# Editing a minibinder against a bacterial DUF4440 protein

An arginine on a helix of the target, a bacterial DUF4440 domain-containing protein, meets both a tryptophan and the backbone of an 82-residue minibinder. Around it, the site spreads over helices, strands and loops. All structures and outcomes here are computed predictions, and none has been checked by experiment.

Target: MNNDLNLVMLLERELLHPTTRANKQRIHALLSDDFQEVGASGQAFGKETVLAALPNESETTFSVHEMQAQQLSSDVILVTYRLEKHHAETMANSLRSSLWVRGSEHWKMRYHQGTLIR

Starting binder: MKLTKEDKKLFNSLDEEEKELLVNLAVDAYGGSSWGYGIAKLNIEKYFGKNEYGERVFKLMEFLARIIDKNNIHSYEELLKQ

Backbone model:
Amino acid sequence: MNNDLNLVMLLERELLHPTTRANKQRIHALLSDDFQEVGASGQAFGKETVLAALPNESETTFSVHEMQAQQLSSDVILVTYRLEKHHAETMANSLRSSLWVRGSEHWKMRYHQGTLIR
Amino acid sequence: MKLTKEDKKLFNSLDEEEKELLVNLAVDAYGGSSWGYGIAKLNIEKYFGKNEYGERVFKLMEFLARIIDKNNIHSYEELLKQ
């Protein structure tokens, strides 16, 4: 049993929790310094942009479905899941992928991408 | 869902690059990124100003996000086909 897989899946869920998203220091700890995300629009952004955006991201909630984790190497884990994003009167479905990396002692998200689905 | 006359005027005053930016921000705000509304706010303030005009553009972006939701649109090119 790989306890790292369970830990990383918990960390992925934590990043979506409102308490964590209100905690800039915790987000800083969970994202690698070279973190990158690519949005469905094709626009890329990094950790600095995420940290700057946190004060403006409100009234959004998430439901996570079918999460799986796969060890790609001793220090790299792939996480995949379906996400429901709820904001005001809209709801979006997407398939999401994250790469988590371990440098010295802590797992950090290195890459995230979502694809909108119908 | 209906744009106000003022919202239509504002959207039509934007050049093509500005329209594409706004739709891309709306796509990501709708559901393309879990950080999308915050990122949209930052970009709109940078490009249109941290002022009344920028606030109007941000509200237009939010309205576009609802159109995107209701019409299942995922890109500027797709929106143009509507």

Each step edits the best design so far and is compared with it. Edits are carried forward only where stated.

## Glutamine in place of Arg66

Binder Arg66, in helix 4, grazes target Thr90. With glutamine, the binder is predicted to bind about equally well. Gln66 rests more fully against Thr90, apparently to little benefit.

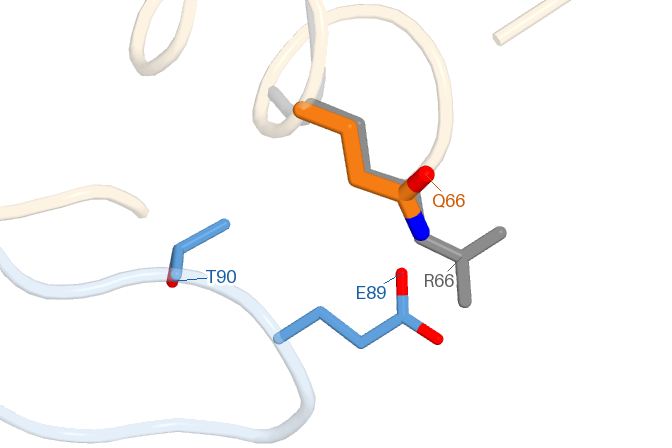
Glutamine in place of Arg66 near target Glu89 and Thr90, with the old side chain gray, the new orange and the target's residues blue. Here and below, any dashes link polar atoms that lie close in one sampled model; only those that persist from model to model count as bonds in the text.

## Glutamate in place of Tyr37

Binder Tyr37, in helix 3, lies against target His87 and makes a backbone hydrogen bond to target Glu57. Glutamate is expected to weaken binding. It hydrogen-bonds to target Ser58 and Thr60, but brings negative charge close to Glu57, while binder Tyr30 loses target Thr90. Repulsion and the missing ring may outweigh the new bonds.

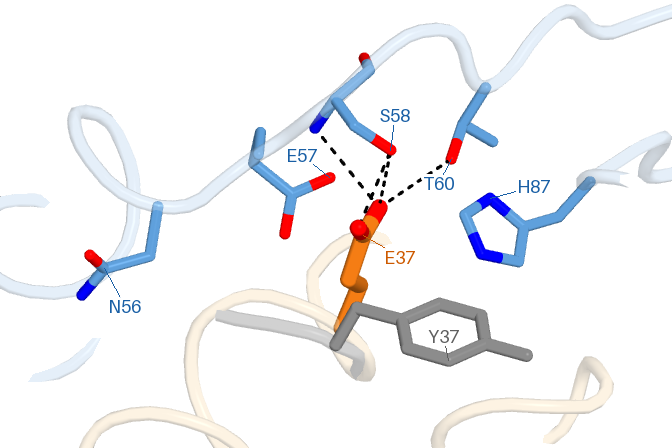
Glutamate in place of Tyr37, with target Glu57, Ser58, Thr60 and His87.

## Valine in place of Gly31

Binder Gly31, in the loop after helix 2, hydrogen-bonds through its backbone to target Arg96. Valine yields a worse predicted binder. It keeps that bond and reaches target Ala92 and Leu116, but binder Tyr30 loses Leu116 and binder Gly32 loses its backbone bond to target Ala40. A branched side chain probably disturbs a turn that suits glycine.

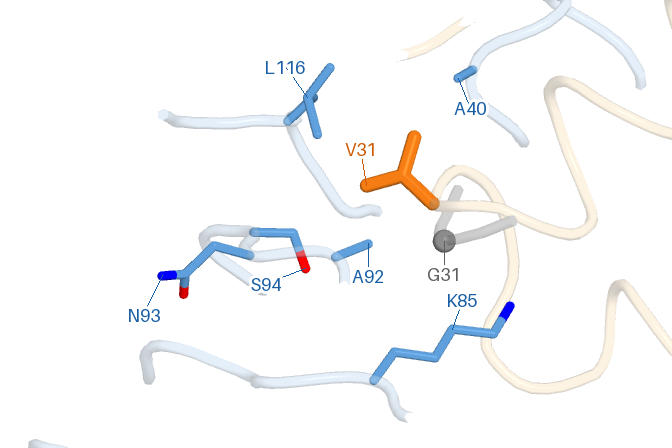
Valine in place of Gly31, with target Ala40, Ala92 and Leu116.

## Histidine in place of Tyr37

Binder Tyr37 contacts target Glu57 and His87. Histidine leaves the modelled hold on the target about as it was. It touches target Ser58 and hydrogen-bonds to His87, although the backbone bonds from binder positions 37 and 38 to Glu57 disappear. Another polar ring seems an adequate substitute.

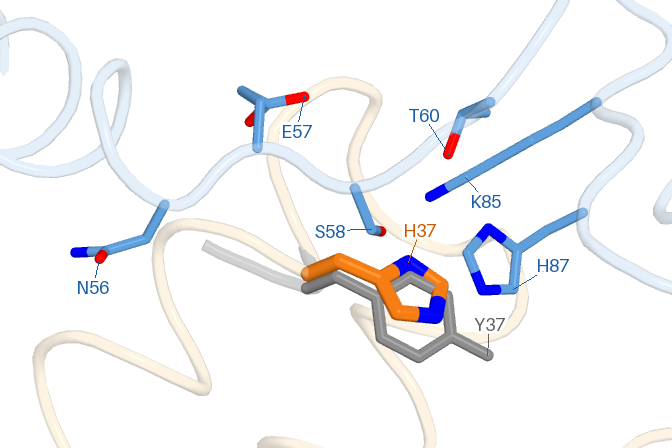
Histidine in place of Tyr37, with target Glu57, Ser58 and His87.

## Histidine in place of Ser33, leucine in place of Trp35, leucine in place of Asn72

Binder Ser33, in the loop, contacts target Glu37, Phe45 and Lys85. Binder Trp35, in helix 3, lies against target Arg21, Ile27, Phe45, Val50 and Leu54 and hydrogen-bonds to Glu37. Binder Asn72, in a later loop, brushes target Arg118. Carrying all three edits, the binder forms a predicted interaction that roughly matches that of the best design so far.

His33 keeps the serine's partners, Leu35 gives up Ile27, Phe45 and Glu37 but reaches target Glu57, and Leu72 settles against Arg118. Gains and losses may cancel.

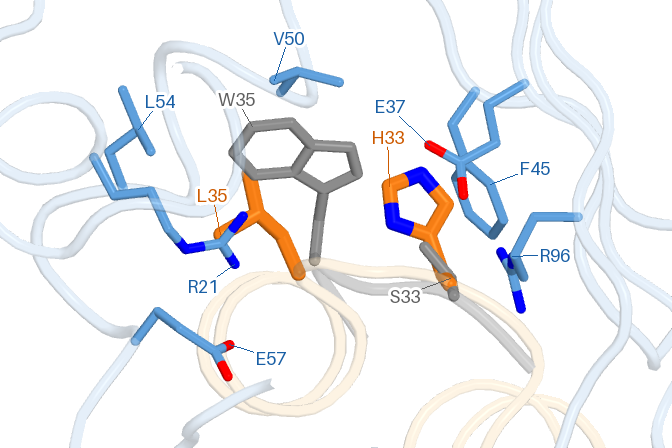
Leucine in place of Trp35 and histidine in place of Ser33, with target Arg21, Glu37, Phe45 and Val50.

## Isoleucine in place of Val27

Binder Val27, in helix 2, sits against target Ala40 and Ser41. In this model, isoleucine appears to leave binding no better or worse. The larger side chain finds no new partner, and binder Gly32 loses its bond to Ala40.

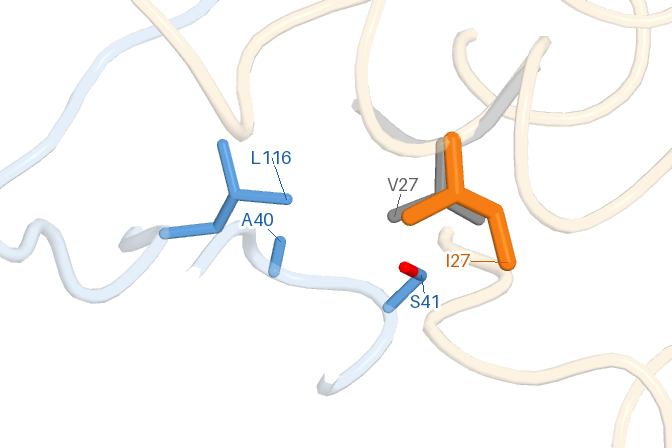
Isoleucine in place of Val27, with target Ala40 and Ser41.

## Threonine in place of Ser34

Binder Ser34, in the loop, touches target Phe62 and makes a backbone hydrogen bond to target Arg21. With threonine, the binder is predicted to bind better. Thr34 keeps both contacts and adds target Leu16, so its extra methyl group probably fills a small hydrophobic space. The edit is carried forward.

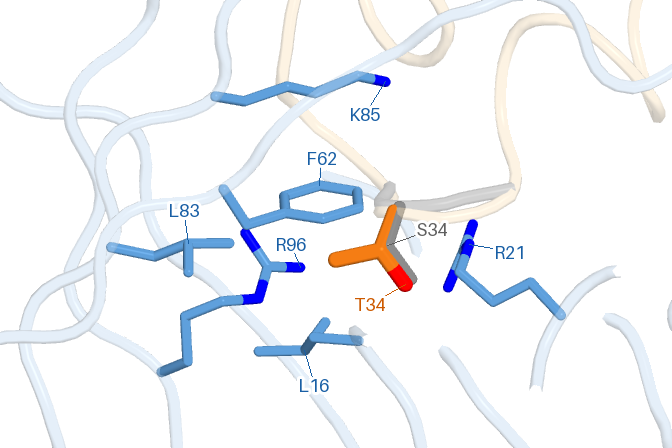
Threonine in place of Ser34, with target Leu16, Arg21 and Phe62.

## Arginine in place of Gly38

Binder Gly38, in helix 3, offers only a backbone hydrogen bond to target Glu57. Arginine is expected to strengthen binding. It forms a salt bridge with Glu57, lies along target Ala53 and Pro55, and hydrogen-bonds to the backbone of target Arg21. These gains apparently outweigh Arg21's nearby positive charge and some contacts lost by binder Ser33 and Trp35. The edit is carried forward.

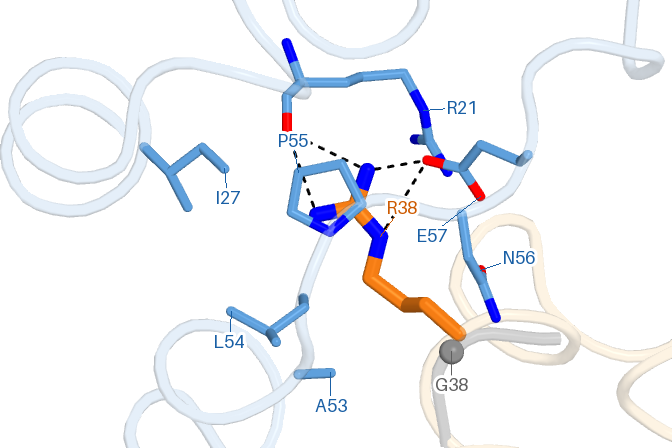
Arginine in place of Gly38, with target Arg21, Ala53, Pro55 and Glu57.

## Isoleucine in place of Val27, with Thr34 and Arg38 present

Binder Val27 still meets target Ala40 and Ser41. Isoleucine gives essentially no change in predicted binding. It touches the same residues, suggesting that its extra carbon goes unused.

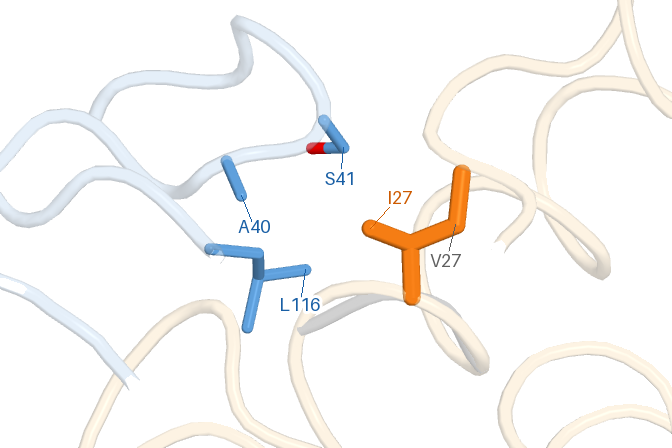
Isoleucine in place of Val27 beside target Ala40 and Ser41.

## Phenylalanine in place of Tyr37

Binder Tyr37 now rests against target Asn56, Glu57 and His87. Phenylalanine loosens the modelled hold on the target. It keeps His87 and gains target Lys85 but leaves Asn56 and Glu57, and binder Tyr30 loses target Thr90. Taken with the glutamate and histidine results, this suggests that the position suits a ring bearing a polar group.

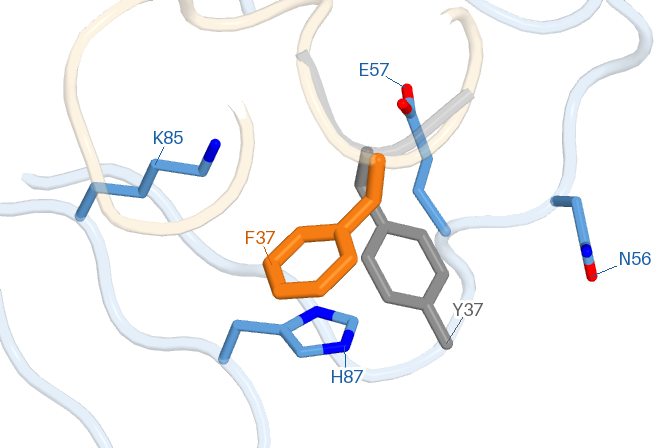
Phenylalanine in place of Tyr37, with target Asn56, Glu57, Lys85 and His87.

## Glutamate in place of Asp7

Binder Asp7, in helix 1, has no lasting contact with the target. Carrying glutamate, the binder forms an interaction of about the same computed strength. The charge is conserved, and the side chain remains off the interface.

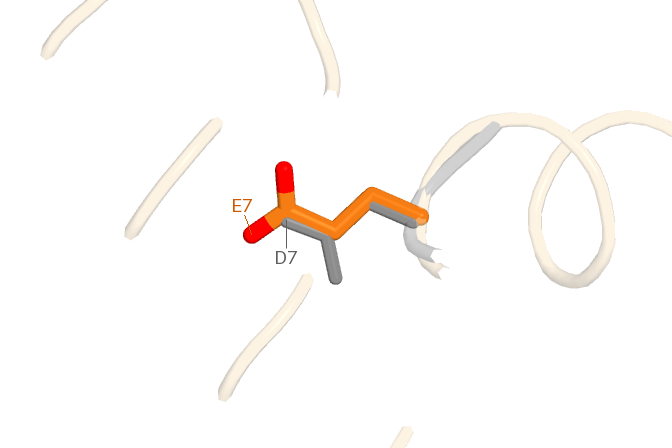
Glutamate in place of Asp7, with no target residue close enough to draw.

## Arginine in place of Met1, isoleucine in place of Leu42, glutamate in place of Asp69

Binder Met1 makes no steady target contact, Leu42 in helix 3 covers target Ala52 and Ala53, and Asp69 in helix 4 meets target Thr90. In this model, the three edits appear to leave the binder far worse at binding.

Arg1 stays free and Ile42 keeps both alanines, while Glu69 only skims target Thr90 and Met91. Binder Tyr37 loses target Asn56 and Glu57. These shifts hardly explain so large a drop, and no edit can be singled out.

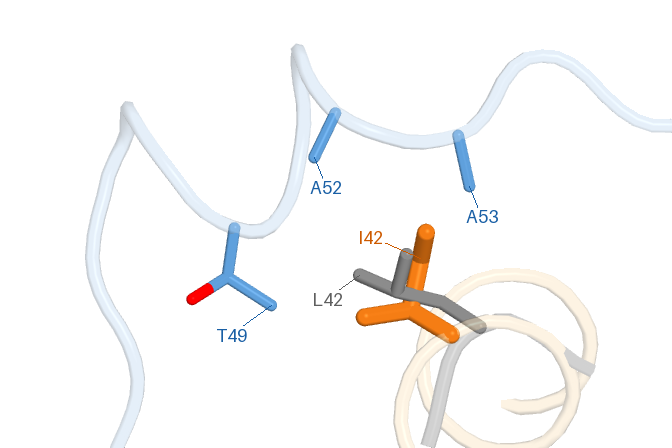
Isoleucine in place of Leu42, with target Thr49, Ala52 and Ala53.

## Arginine in place of Met1, methionine in place of Trp35, lysine in place of Arg38

Binder Met1 is off the interface, Trp35 contacts target Arg21, Ile27, Phe45 and Val50, and Arg38 pairs with target Glu57. With these edits, the binder is predicted to bind far worse.

Arg1 finds no partner, Met35 retains only Phe45, and Lys38 keeps just a hydrogen bond, to the backbone of target Pro55. Binder Gly32 also loses target Ala40 and Arg96. Thinner packing and the missing salt bridge are plausible causes, though Arg1 occurs in both large drops so far and cannot be cleared.

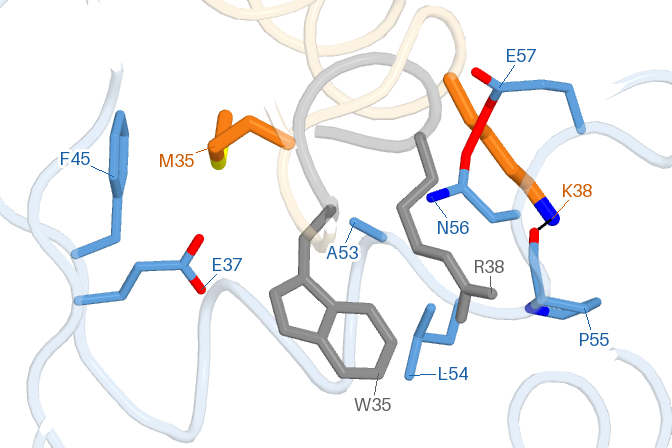
Lysine in place of Arg38 and methionine in place of Trp35, with target Phe45, Pro55 and Glu57.

## Aspartate in place of Glu55

Binder Glu55, in helix 4, makes no persistent target contact. Aspartate is expected to leave binding about unchanged. It carries the same charge and likewise stays clear of the target.

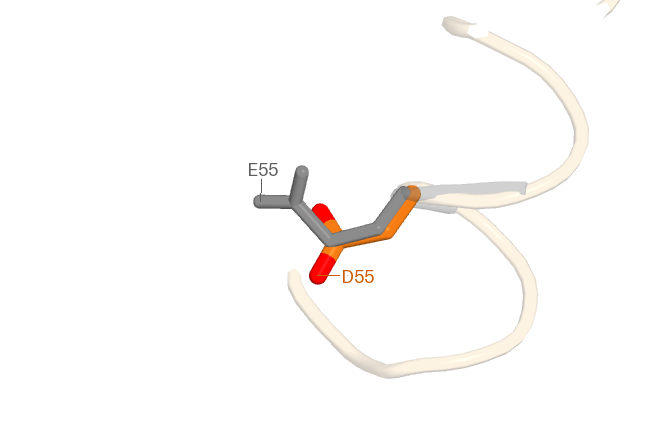
Aspartate in place of Glu55, with no target residue within drawing range.

## Methionine in place of Tyr30

Binder Tyr30, ending helix 2, spans target Thr90, Ala92 and Leu116 and hydrogen-bonds to the backbone of target Met91. Methionine yields a worse predicted binder. Only the Leu116 contact survives, probably because methionine lacks both the broad ring and the hydroxyl.

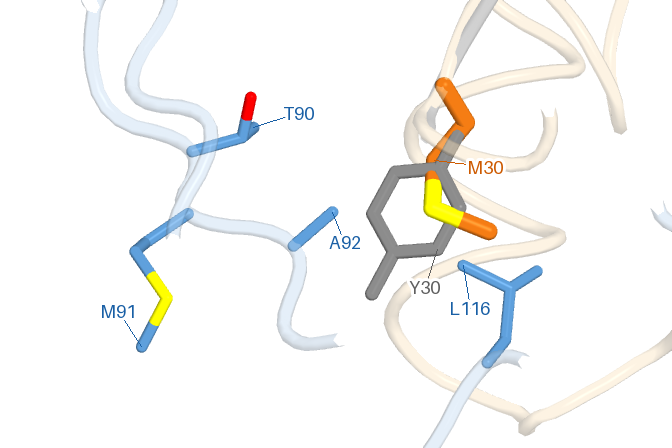
Methionine in place of Tyr30, with target Thr90, Met91, Ala92 and Leu116.

## Lysine in place of Asn43, glutamine in place of Lys46, phenylalanine in place of His74

Binder Asn43 and Lys46, in helix 3, have no steady target contacts, while His74, in a loop, touches target Leu116. Together, the edits tighten the modelled hold on the target.

Phe74 extends across target Leu116, Ile117 and Arg118, Lys43 grazes target Thr49, and Gln46 stays free. Binder Thr34 also gains target Arg96. Broader hydrophobic packing by Phe74 is a plausible contributor, but no variant isolates it. All three edits are carried forward.

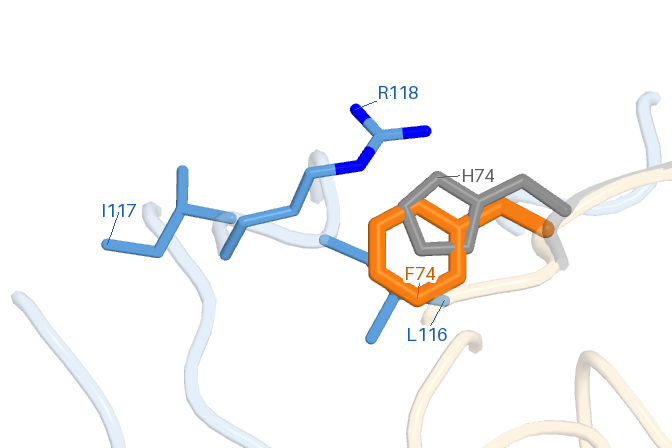
Phenylalanine in place of His74, with target Leu116, Ile117 and Arg118.

## Isoleucine in place of Val27, with Lys43, Gln46 and Phe74 present

Binder Val27 remains against target Ala40 and Ser41. Carrying isoleucine, the binder forms a predicted interaction comparable to that of the best design so far. The contacts are unchanged, so either branched side chain seems to serve.

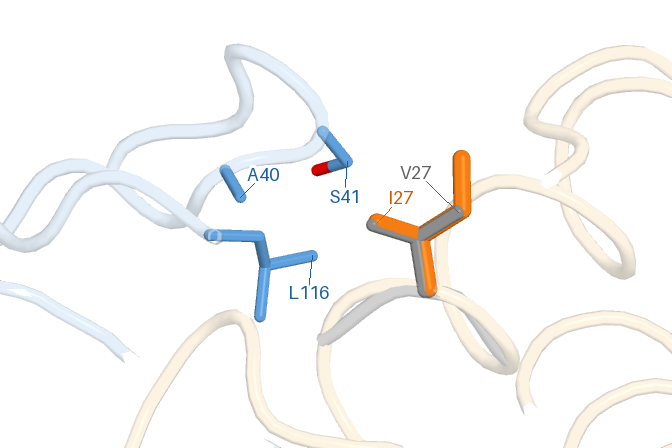
Isoleucine in place of Val27 next to target Ala40 and Ser41.

## Asparagine in place of Ala29

Binder Ala29, in helix 2, hydrogen-bonds through its backbone to target Lys85. In this model, asparagine appears to leave the binder far worse at binding. The bond persists, but binder Tyr30, Thr34 and Tyr37 lose packing against target Met91, Arg96 and Asn56, respectively, while other contacts form nearby. A larger, polar residue may unsettle the helix end, though the contacts do not account for the size of the loss.

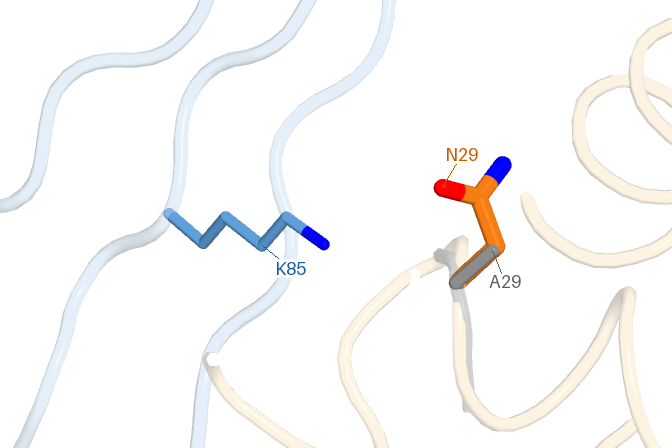
Asparagine in place of Ala29, with target Lys85.

## The overall best design

The best design carries Thr34, Arg38, Lys43, Gln46 and Phe74. It is predicted to bind far better than the starting binder, with a confidently modelled interface.

Final binder: MKLTKEDKKLFNSLDEEEKELLVNLAVDAYGGSTWGYRIAKLKIEQYFGKNEYGERVFKLMEFLARIIDKNNIFSYEELLKQ

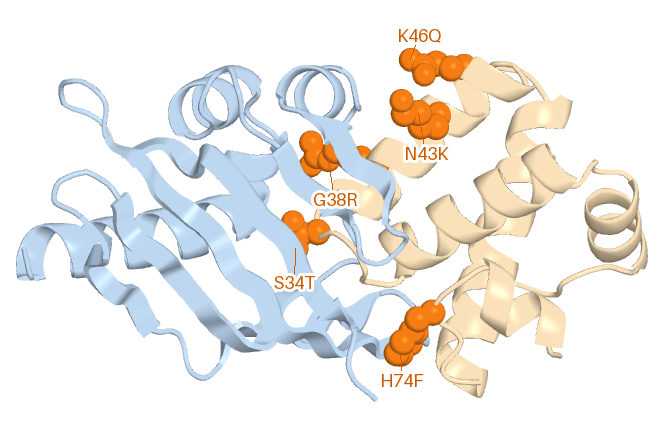
The final complex, with the target pale blue, the binder pale orange and side chains that differ from the start as orange spheres.

## What this target wants from a binder

The predictions favor an interface centred on binder positions 28 to 38. Asp28, never varied, hydrogen-bonds to target Ala40 and Ser41. Alanine at 29 and glycine at 31 leave backbone groups to meet target Lys85 and Arg96, while tyrosine at 30 covers target Thr90 to Ala92 and Leu116.

Further along, the favored residues are threonine at 34 against target Leu16 and Phe62, a polar ring at 37 beside target His87, and arginine at 38 for target Glu57. A large hydrophobic residue at 35 fits near target Arg21 and Val50, and phenylalanine at 74 suits target Leu116 to Arg118, although both positions were edited only in combinations.

The predictions disfavor asparagine at 29, valine at 31, methionine at 30, and glutamate or phenylalanine at 37. New contacts appear to be worth most when the neighbouring loop and Tyr30 keep their own.